How does a helical binder grip a surface where acidic side chains, polar amides and a few nonpolar groups lie side by side, with water competing for every hydrogen bond? That is the problem posed by this site on a muconolactone isomerase domain-containing protein from Actinomycetota.

Target sequence: MKFLVIDRGGSIELSPTEGESLFMQTRDWVRDMMDSGKIEMAYALSGEMASVMIYNVESNEELDDMLQDYPLSNYSVFEVYPLSDALRSFEKAAGVFGMRRQMAA

Starting minibinder, 83 residues: SEERKERRREIRRLARRLGKYVQRNPDDVNDEVAEKAKELVRALVLPDSDEVAALIVGLIRELARALKKNGQEEVAEEYLEAV

A model of the two together, with the target as the first chain:
């Protein structure tokens, strides 16, 4: 199962040392999840304190656990979108229109 | 051990969820609850270790007791049971 997760930063009131530690822990965690395939891709939103990641998980519970393992979790607002195969979706939609065209003819 | 490492990860998940509950409900909490939530969330920045996990368990219990005093007994009992 694949999920698009947009992580938007909230207020981060930490010392420079704590902030550095937190962001390095986050980088290391995301790298580990990418190495294992649990995160398929990860990007920062240019010019924003935000990121976009695709999670590759077996259940909603696994996703929830991963979002709570995310080191920035308490400084983040998550937007979560379930993903399906785009090509299959377009093929199905085209099929509906094809049926409408045949019925009108 | 892998069992102890998994328990530390579970403790940190619980801490993040409880901290987030307070962060998302600022109008439902008093100053004591808010301050204890900040302490808990800051402890999560510390490196993963048995010592930090024990600190985090203690902070969860302190925050849960403060929540109970503030009238959020169901949330408090959920987290006290889990740790």
């Amino acid at each position: 199962m694949k999920f698009l997760v947009i992580d938007r930063g909230g207020s981060i009131e930490l010392s420079p040392t704590e902030g550095e530690s937190l962001f390095m822990q986050t980088r290391d965690w995301v790298r580990d999840m990418m190495d294992s395939g649990k995160i398929e891709m990860a990007y920062a939103l240019s010019g924003e304190m935000a990121s976009v990641m695709i999670y590759n998980v077996e259940s909603n519970e696994e996703l929830d656990d991963m979002l709570q393992d995310y080191p920035l979790s308490n400084y983040s607002v998550f937007e979560v979108y379930p993903l399906s195969d785009a090509l299959r979706s377009f093929e199905k939609a085209a099929g509906v229109f094809g049926m409408r065209r045949q019925m009108a003819a | 051990s892998e069992e102890r490492k998994e328990r530390r990860r579970e403790i940190r998940r619980l801490a993040r969820r409880l901290g987030k509950y307070v962060q998302r409900n600022p109008d439902d909490v008093n100053d004591e609850v808010a301050e204890k939530a900040k302490e808990l969330v800051r402890a999560l920045v510390l490196p993963d270790s048995d010592e930090v996990a024990a600190l985090i368990v203690g902070l969860i219990r302190e925050l849960a007791r403060a929540l109970k005093k503030n009238g959020q007994e169901e949330v408090a009992e959920e987290y006290l049971e889990a740790v």

All structures and outcomes here are predicted by a model, and none has been checked by experiment. Each mutant alters the working design, meaning the best binder so far, and its mutations carry forward only if it improves on that design.

Does R16Y+Q23I+R42I affect binding? On binder helix 1, R16 and Q23 hydrogen-bond to the target backbone at Q68 and N74, respectively. On helix 2, R42 forms a salt bridge with target E18 and touches E13 and L14.

Result: It seems to: predicted binding weakens greatly. The model finds no reliable placement for the binder. Losing several polar interactions is a plausible cause, but no single mutation can be blamed.

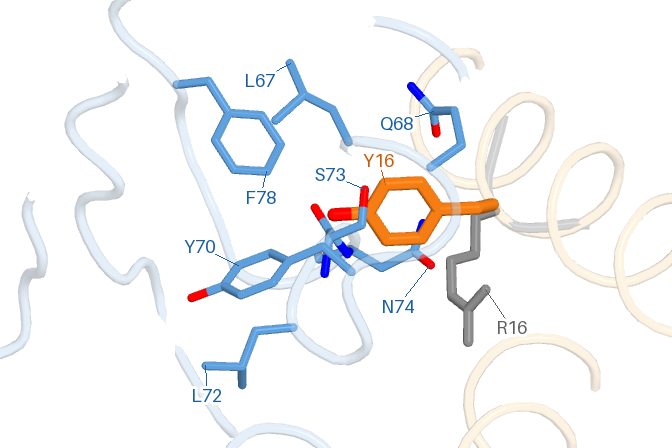
R16Y overlaid on the earlier pose near target Q68 and N74, with the old side chain gray, the new one orange and target residues blue. Throughout, dashed lines are the polar contacts of just the one model drawn; some don't hold up in repeat predictions, and the text doesn't count them.

What is the net effect of V41L? Binder V41, on helix 2, rests against target loop residues N74 and Y75.

Result: A predicted gain in binding, and this becomes the working design. L41 packs against N74, while binder K20 trades a hydrogen bond to the backbone of target S73 for packing. Leucine's longer reach may suit the loop, though the contacts do not clearly explain the gain.

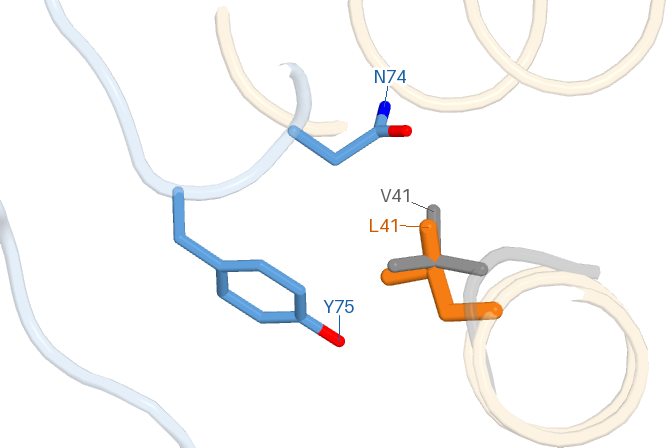
V41L beside target N74 and Y75.

Does R17A sacrifice binding strength? Binder R17, on helix 1, pairs with target D64 and lies against Q68.

Result: Yes, predicted strength falls. Alanine only grazes Q68 and has no charge to offer D64, which probably accounts for the loss.

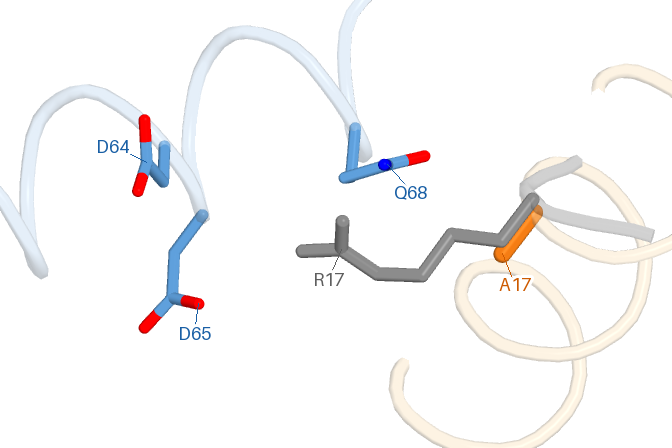
R17A with target D64, D65 and Q68.

Does R9H make a difference to binding? Binder R9, on helix 1, leans on target D69.

Result: Apparently so: modelled binding weakens. H9 makes no lasting target contact, and binder K20 stops packing against target S73. Histidine, shorter and mostly neutral, is likely a poorer partner for aspartate.

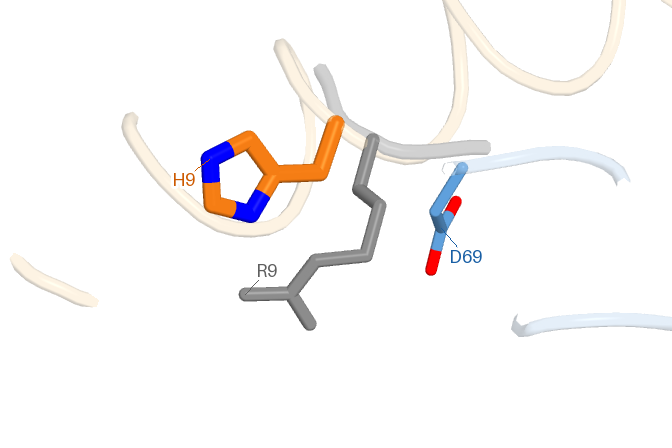
R9H near target D69.

On balance, what does Q23L+R42Y+V45R do? Binder Q23 hydrogen-bonds to target N74, and R42 pairs with target E18. V45, on helix 2, touches E18 and bonds through its backbone to target Q25.

Result: A large net loss in predicted binding. No dependable bound arrangement emerges, so there are no new contacts to interpret, and the mutations' effects cannot be separated.

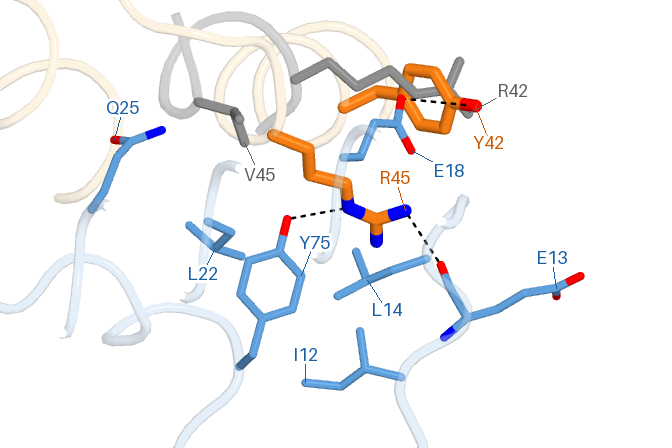
V45R and R42Y among target L14, E18, L22 and Q25.

Does K38R+L41I+G58K cost binding strength? Binder L41 touches target N74, while K38 on helix 2 and G58 on helix 3 have no stable target contact.

Result: Yes, computed strength drops. R38 and K58 also stay unengaged, and I41 meets target N74 and Y75. Binder R42 gains a bond to the backbone of target E13, while K20 loses its packing against target S73. These contacts do not explain the drop.

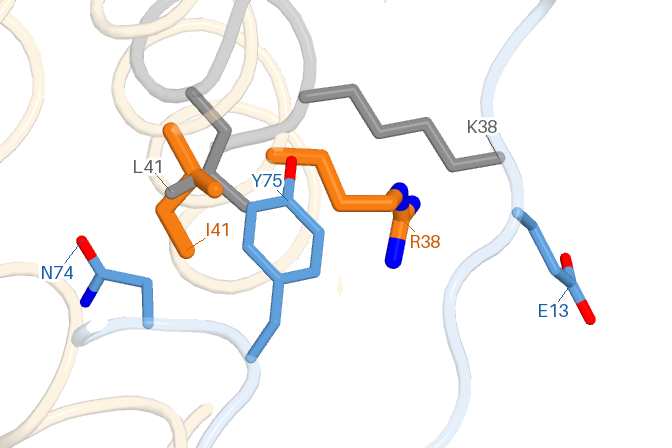
L41I and K38R with target E13, N74 and Y75.

Is binding affected by G19V+P26A+V52A? Binder G19, on helix 1, just brushes target N74. Neither P26 on that helix nor V52 on helix 3 steadily touches the target.

Result: It seems to be: predicted binding improves, and all three mutations join the working design. V19 packs against N74, and neither alanine engages the target. Binder L41 now reaches target Y75, though K20 loses packing against target S73. Filling the space beside N74 may help, but the alanines could also contribute through the fold.

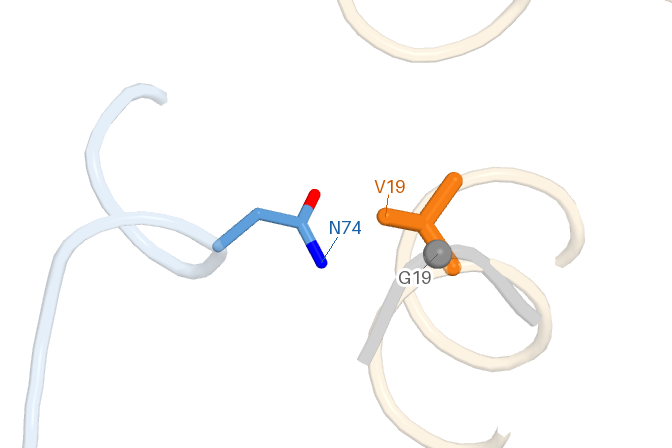
G19V next to target N74.

What is the net effect of R13I? Binder R13, on helix 1, forms salt bridges with target D65 and D69 and lies against Q68.

Result: A net loss in modelled binding. I13 packs against Q68 and D69 but cannot pair with a charge. Binder R9 gains a salt bridge to D69 and R16 a bond to its backbone, apparently too little compensation.

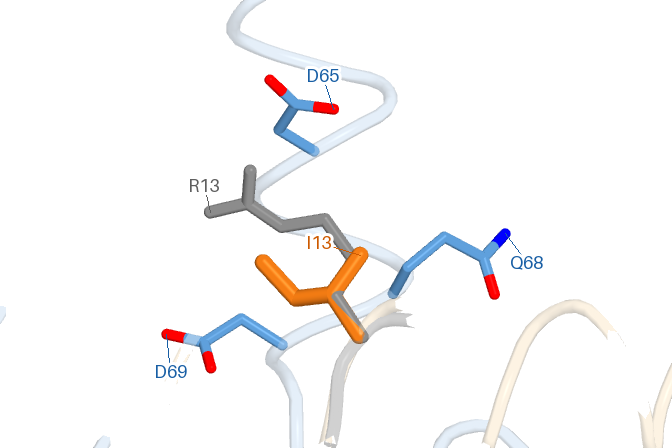
R13I facing target D65, Q68 and D69.

Does L41K sacrifice strength? Binder L41 now sits against both N74 and Y75 of the target.

Result: No, predicted strength is about the same, so the working design keeps leucine. K41 retains that packing and bonds to the N74 backbone, while binder K20 gains a bond to the backbone of target S73. Lysine's long hydrocarbon stem probably stands in for leucine.

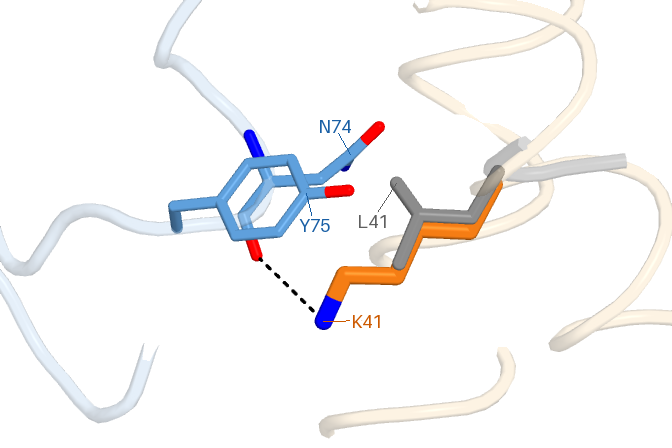
L41K beside target N74 and Y75.

Does R16K change how well the binder binds? Binder R16 hydrogen-bonds to the backbone of target Q68, packs against target N74 and bonds to it through its own backbone.

Result: It seems to: predicted binding weakens sharply. K16 keeps those contacts and adds bonds to the target backbone at D69 and Y70. However, binder R9 and R13 lose packing against target D69 and Q68, respectively, and R17 loses its bridge to target D64. Arginine's flat guanidinium group may seat the helix in a way that charge alone cannot.

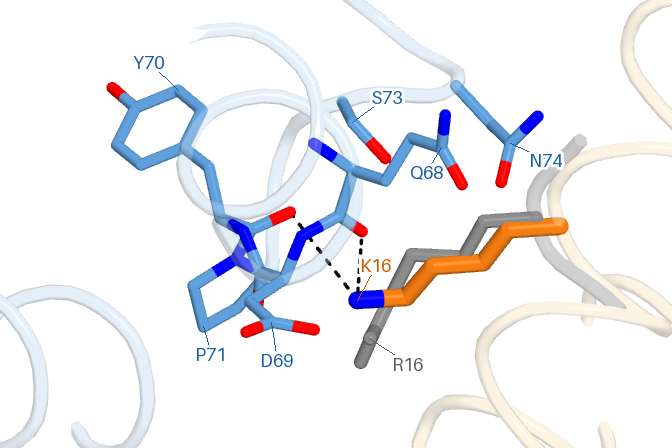
R16K with target Q68, D69, Y70 and N74.

Where does R13N leave binding overall? Binder R13 spans the acidic target pair D65 and D69.

Result: At a large predicted loss. N13 touches and hydrogen-bonds to D69, but the salt bridges vanish. Binder R9 also loses its packing against D69, and R16 its bond to target Q68. A short, neutral side chain seems to unsettle its neighbours.

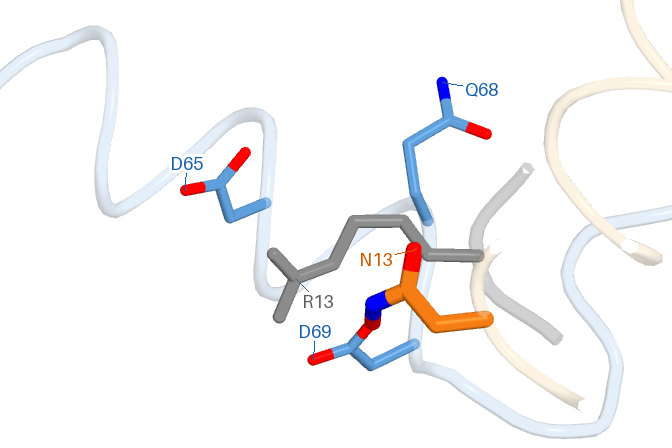
R13N near target D65, Q68 and D69.

Does R9K give up any strength? Binder R9 rests against target D69.

Result: No, computed strength is essentially preserved, and R9 stays. K9 forms a salt bridge with D69. Together with the histidine mutant, this suggests that either long, positive side chain serves here.

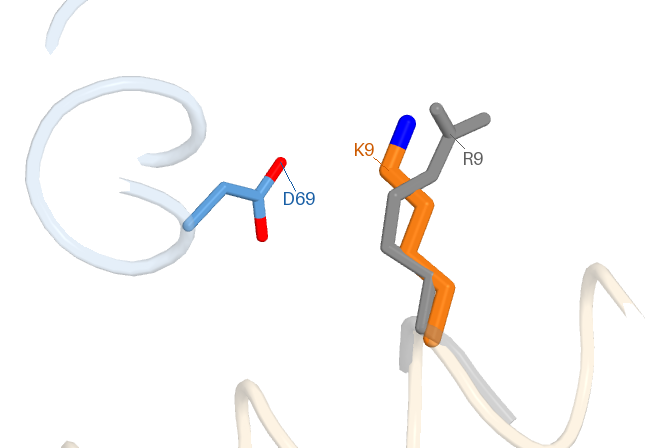
R9K beside target D69.

Does V45S affect binding? Binder V45 contacts target L14 and E18, and its backbone bonds to target Q25.

Result: It doesn't appear to in the model, so valine stays. S45 packs against target E18 and L22, and its backbone bonds to both S21 and Q25. The added hydrogen bond may offset the lost L14 contact.

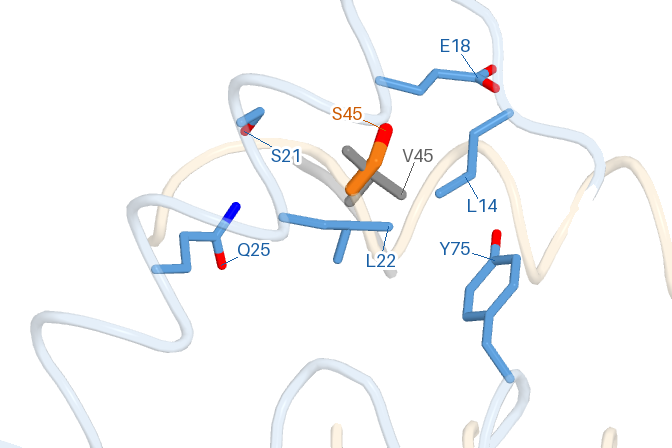
V45S among target L14, E18, S21, L22 and Q25.

What is the net effect of R16Q? Binder R16 links the backbone of target Q68 with the loop at N74.

Result: A large loss in predicted binding, with no trustworthy pose. Glutamine can donate hydrogen bonds but, like lysine, presumably lacks the reach and shape that this spot demands.

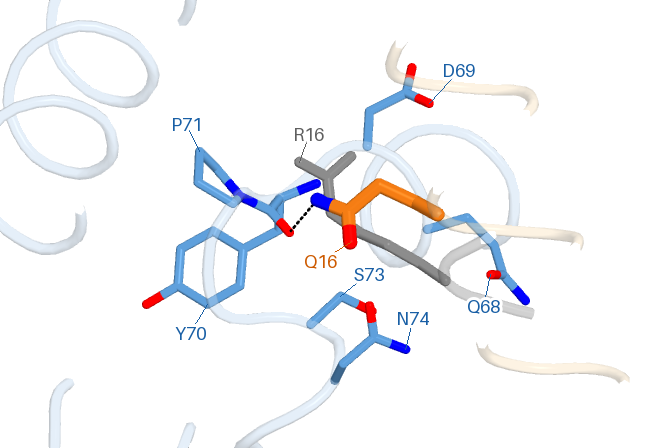
R16Q with target Q68, Y70 and N74.

Does R13Y come at the expense of strength? Binder R13 packs against target D65 and Q68 while pairing with D65 and D69.

Result: Yes, predicted strength falls steeply. Y13 keeps the packing and hydrogen-bonds to D65 but forms no salt bridge. Binder R9, R16 and R17 lose interactions with target D69, Q68 and D65, respectively, suggesting that the rigid, neutral ring disturbs this whole face.

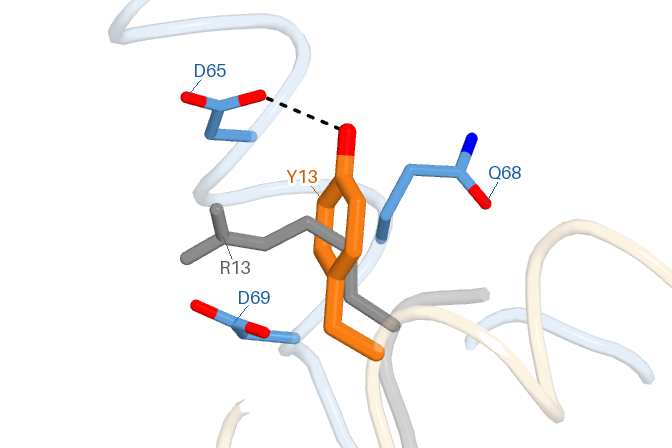
R13Y facing target D65, Q68 and D69.

Does R17Q+R42M+L46M alter binding? In the working design, R17 pairs with target D64 and D65 and touches Q68. Binder R42 only skims target E13, L14 and E18, and binder loop residue L46 grazes target Q25.

Result: It seems to: modelled binding is far weaker. Q17 keeps only the Q68 contact, both methionines touch the target lightly, and binder V45 loses target L14. The missing salt bridges echo R17A, though the methionines may share the blame.

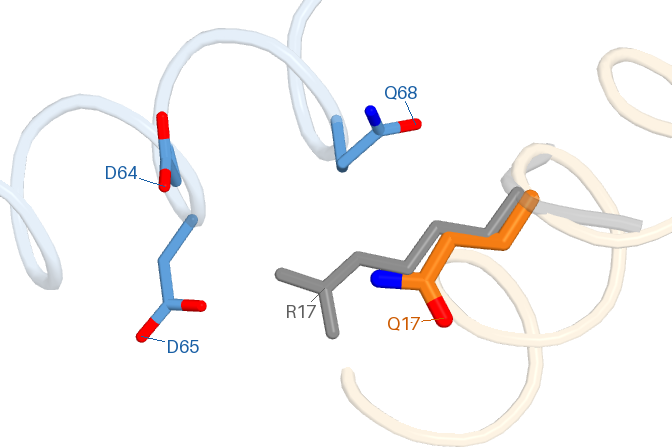
R17Q near target D64, D65 and Q68.

On balance, what does V45T do? Binder V45 lies against target L14 and E18, with a backbone bond to target Q25.

Result: A net gain in predicted binding, and T45 is kept. It retains valine's contacts and adds a backbone bond to target S21, while the backbone of binder L46 bonds to Q25. Threonine plausibly combines valine's branched shape with the polar fit seen for serine.

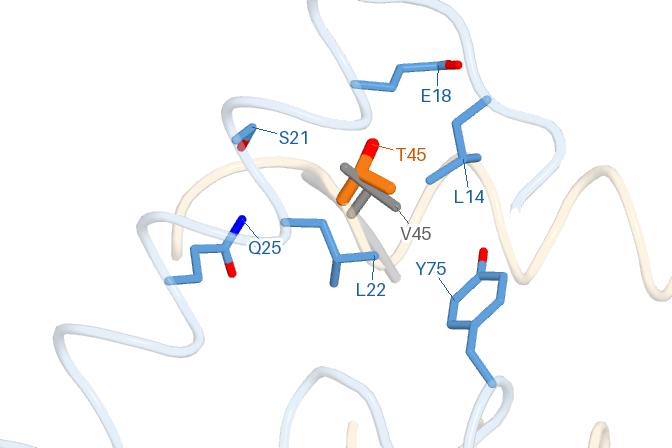
V45T among target L14, E18, S21 and Q25.

Does R16L+L44K+L46Y sacrifice strength? Binder R16 holds target Q68 and N74, and L44 on helix 2 brushes target Q25 and N74. The backbone of binder L46 bonds to Q25.

Result: Yes, the predicted loss is large, and the binder cannot be placed with confidence. The other R16 mutants make R16L a likely contributor, but its effect is not isolated here.

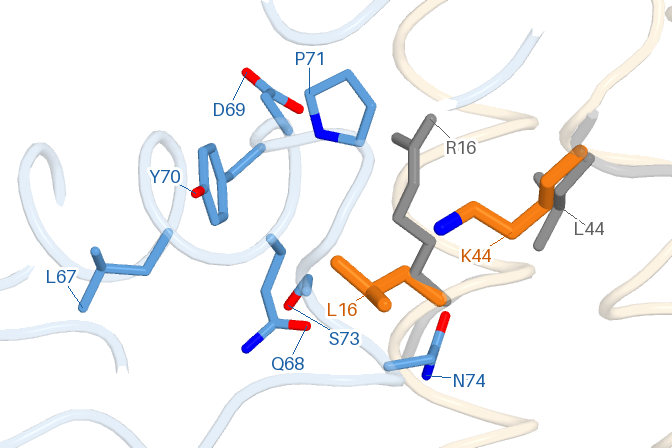
R16L and L44K overlaid on the earlier pose, with target Q68, Y70 and N74.

The best design overall is G19V+P26A+V41L+V45T+V52A, predicted to bind far better than the start through a confidently modelled interface.

Final sequence: SEERKERRREIRRLARRLVKYVQRNADDVNDEVAEKAKELLRALTLPDSDEAAALIVGLIRELARALKKNGQEEVAEEYLEAV

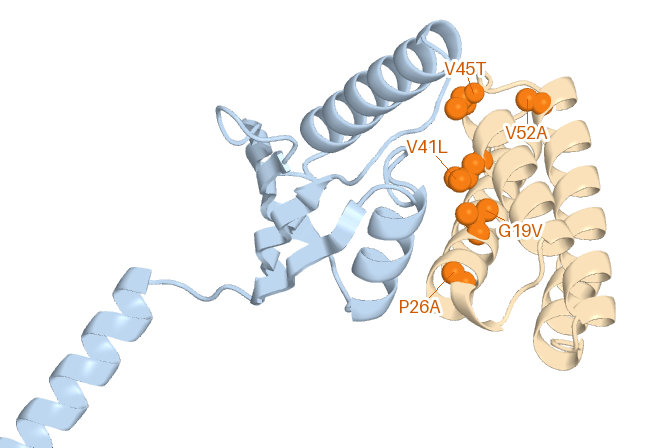
The final complex, with the target pale blue, the binder pale orange and side chains that differ from the start as orange spheres.

The predictions favor a row of long, positive side chains on binder helix 1, facing target D64, D65 and D69. R13 and R17 supply salt bridges, and position 9 accepts arginine or lysine. Position 16 favors arginine specifically, set between the backbone of target Q68 and N74.

Around target N74 and Y75, the favored binder offers packing from V19, hydrogen bonding from Q23, and leucine or lysine at 41. Near target L14, S21 and Q25, threonine does best at binder position 45, with R42 pairing with target E18 nearby. Positions 19, 23 and 42 are never varied alone, so their needs are less certain.

The predictions argue against neutral residues at binder positions 9, 13 and 17, against replacing R16 even with lysine, and against trading several polar contacts for nonpolar side chains at once.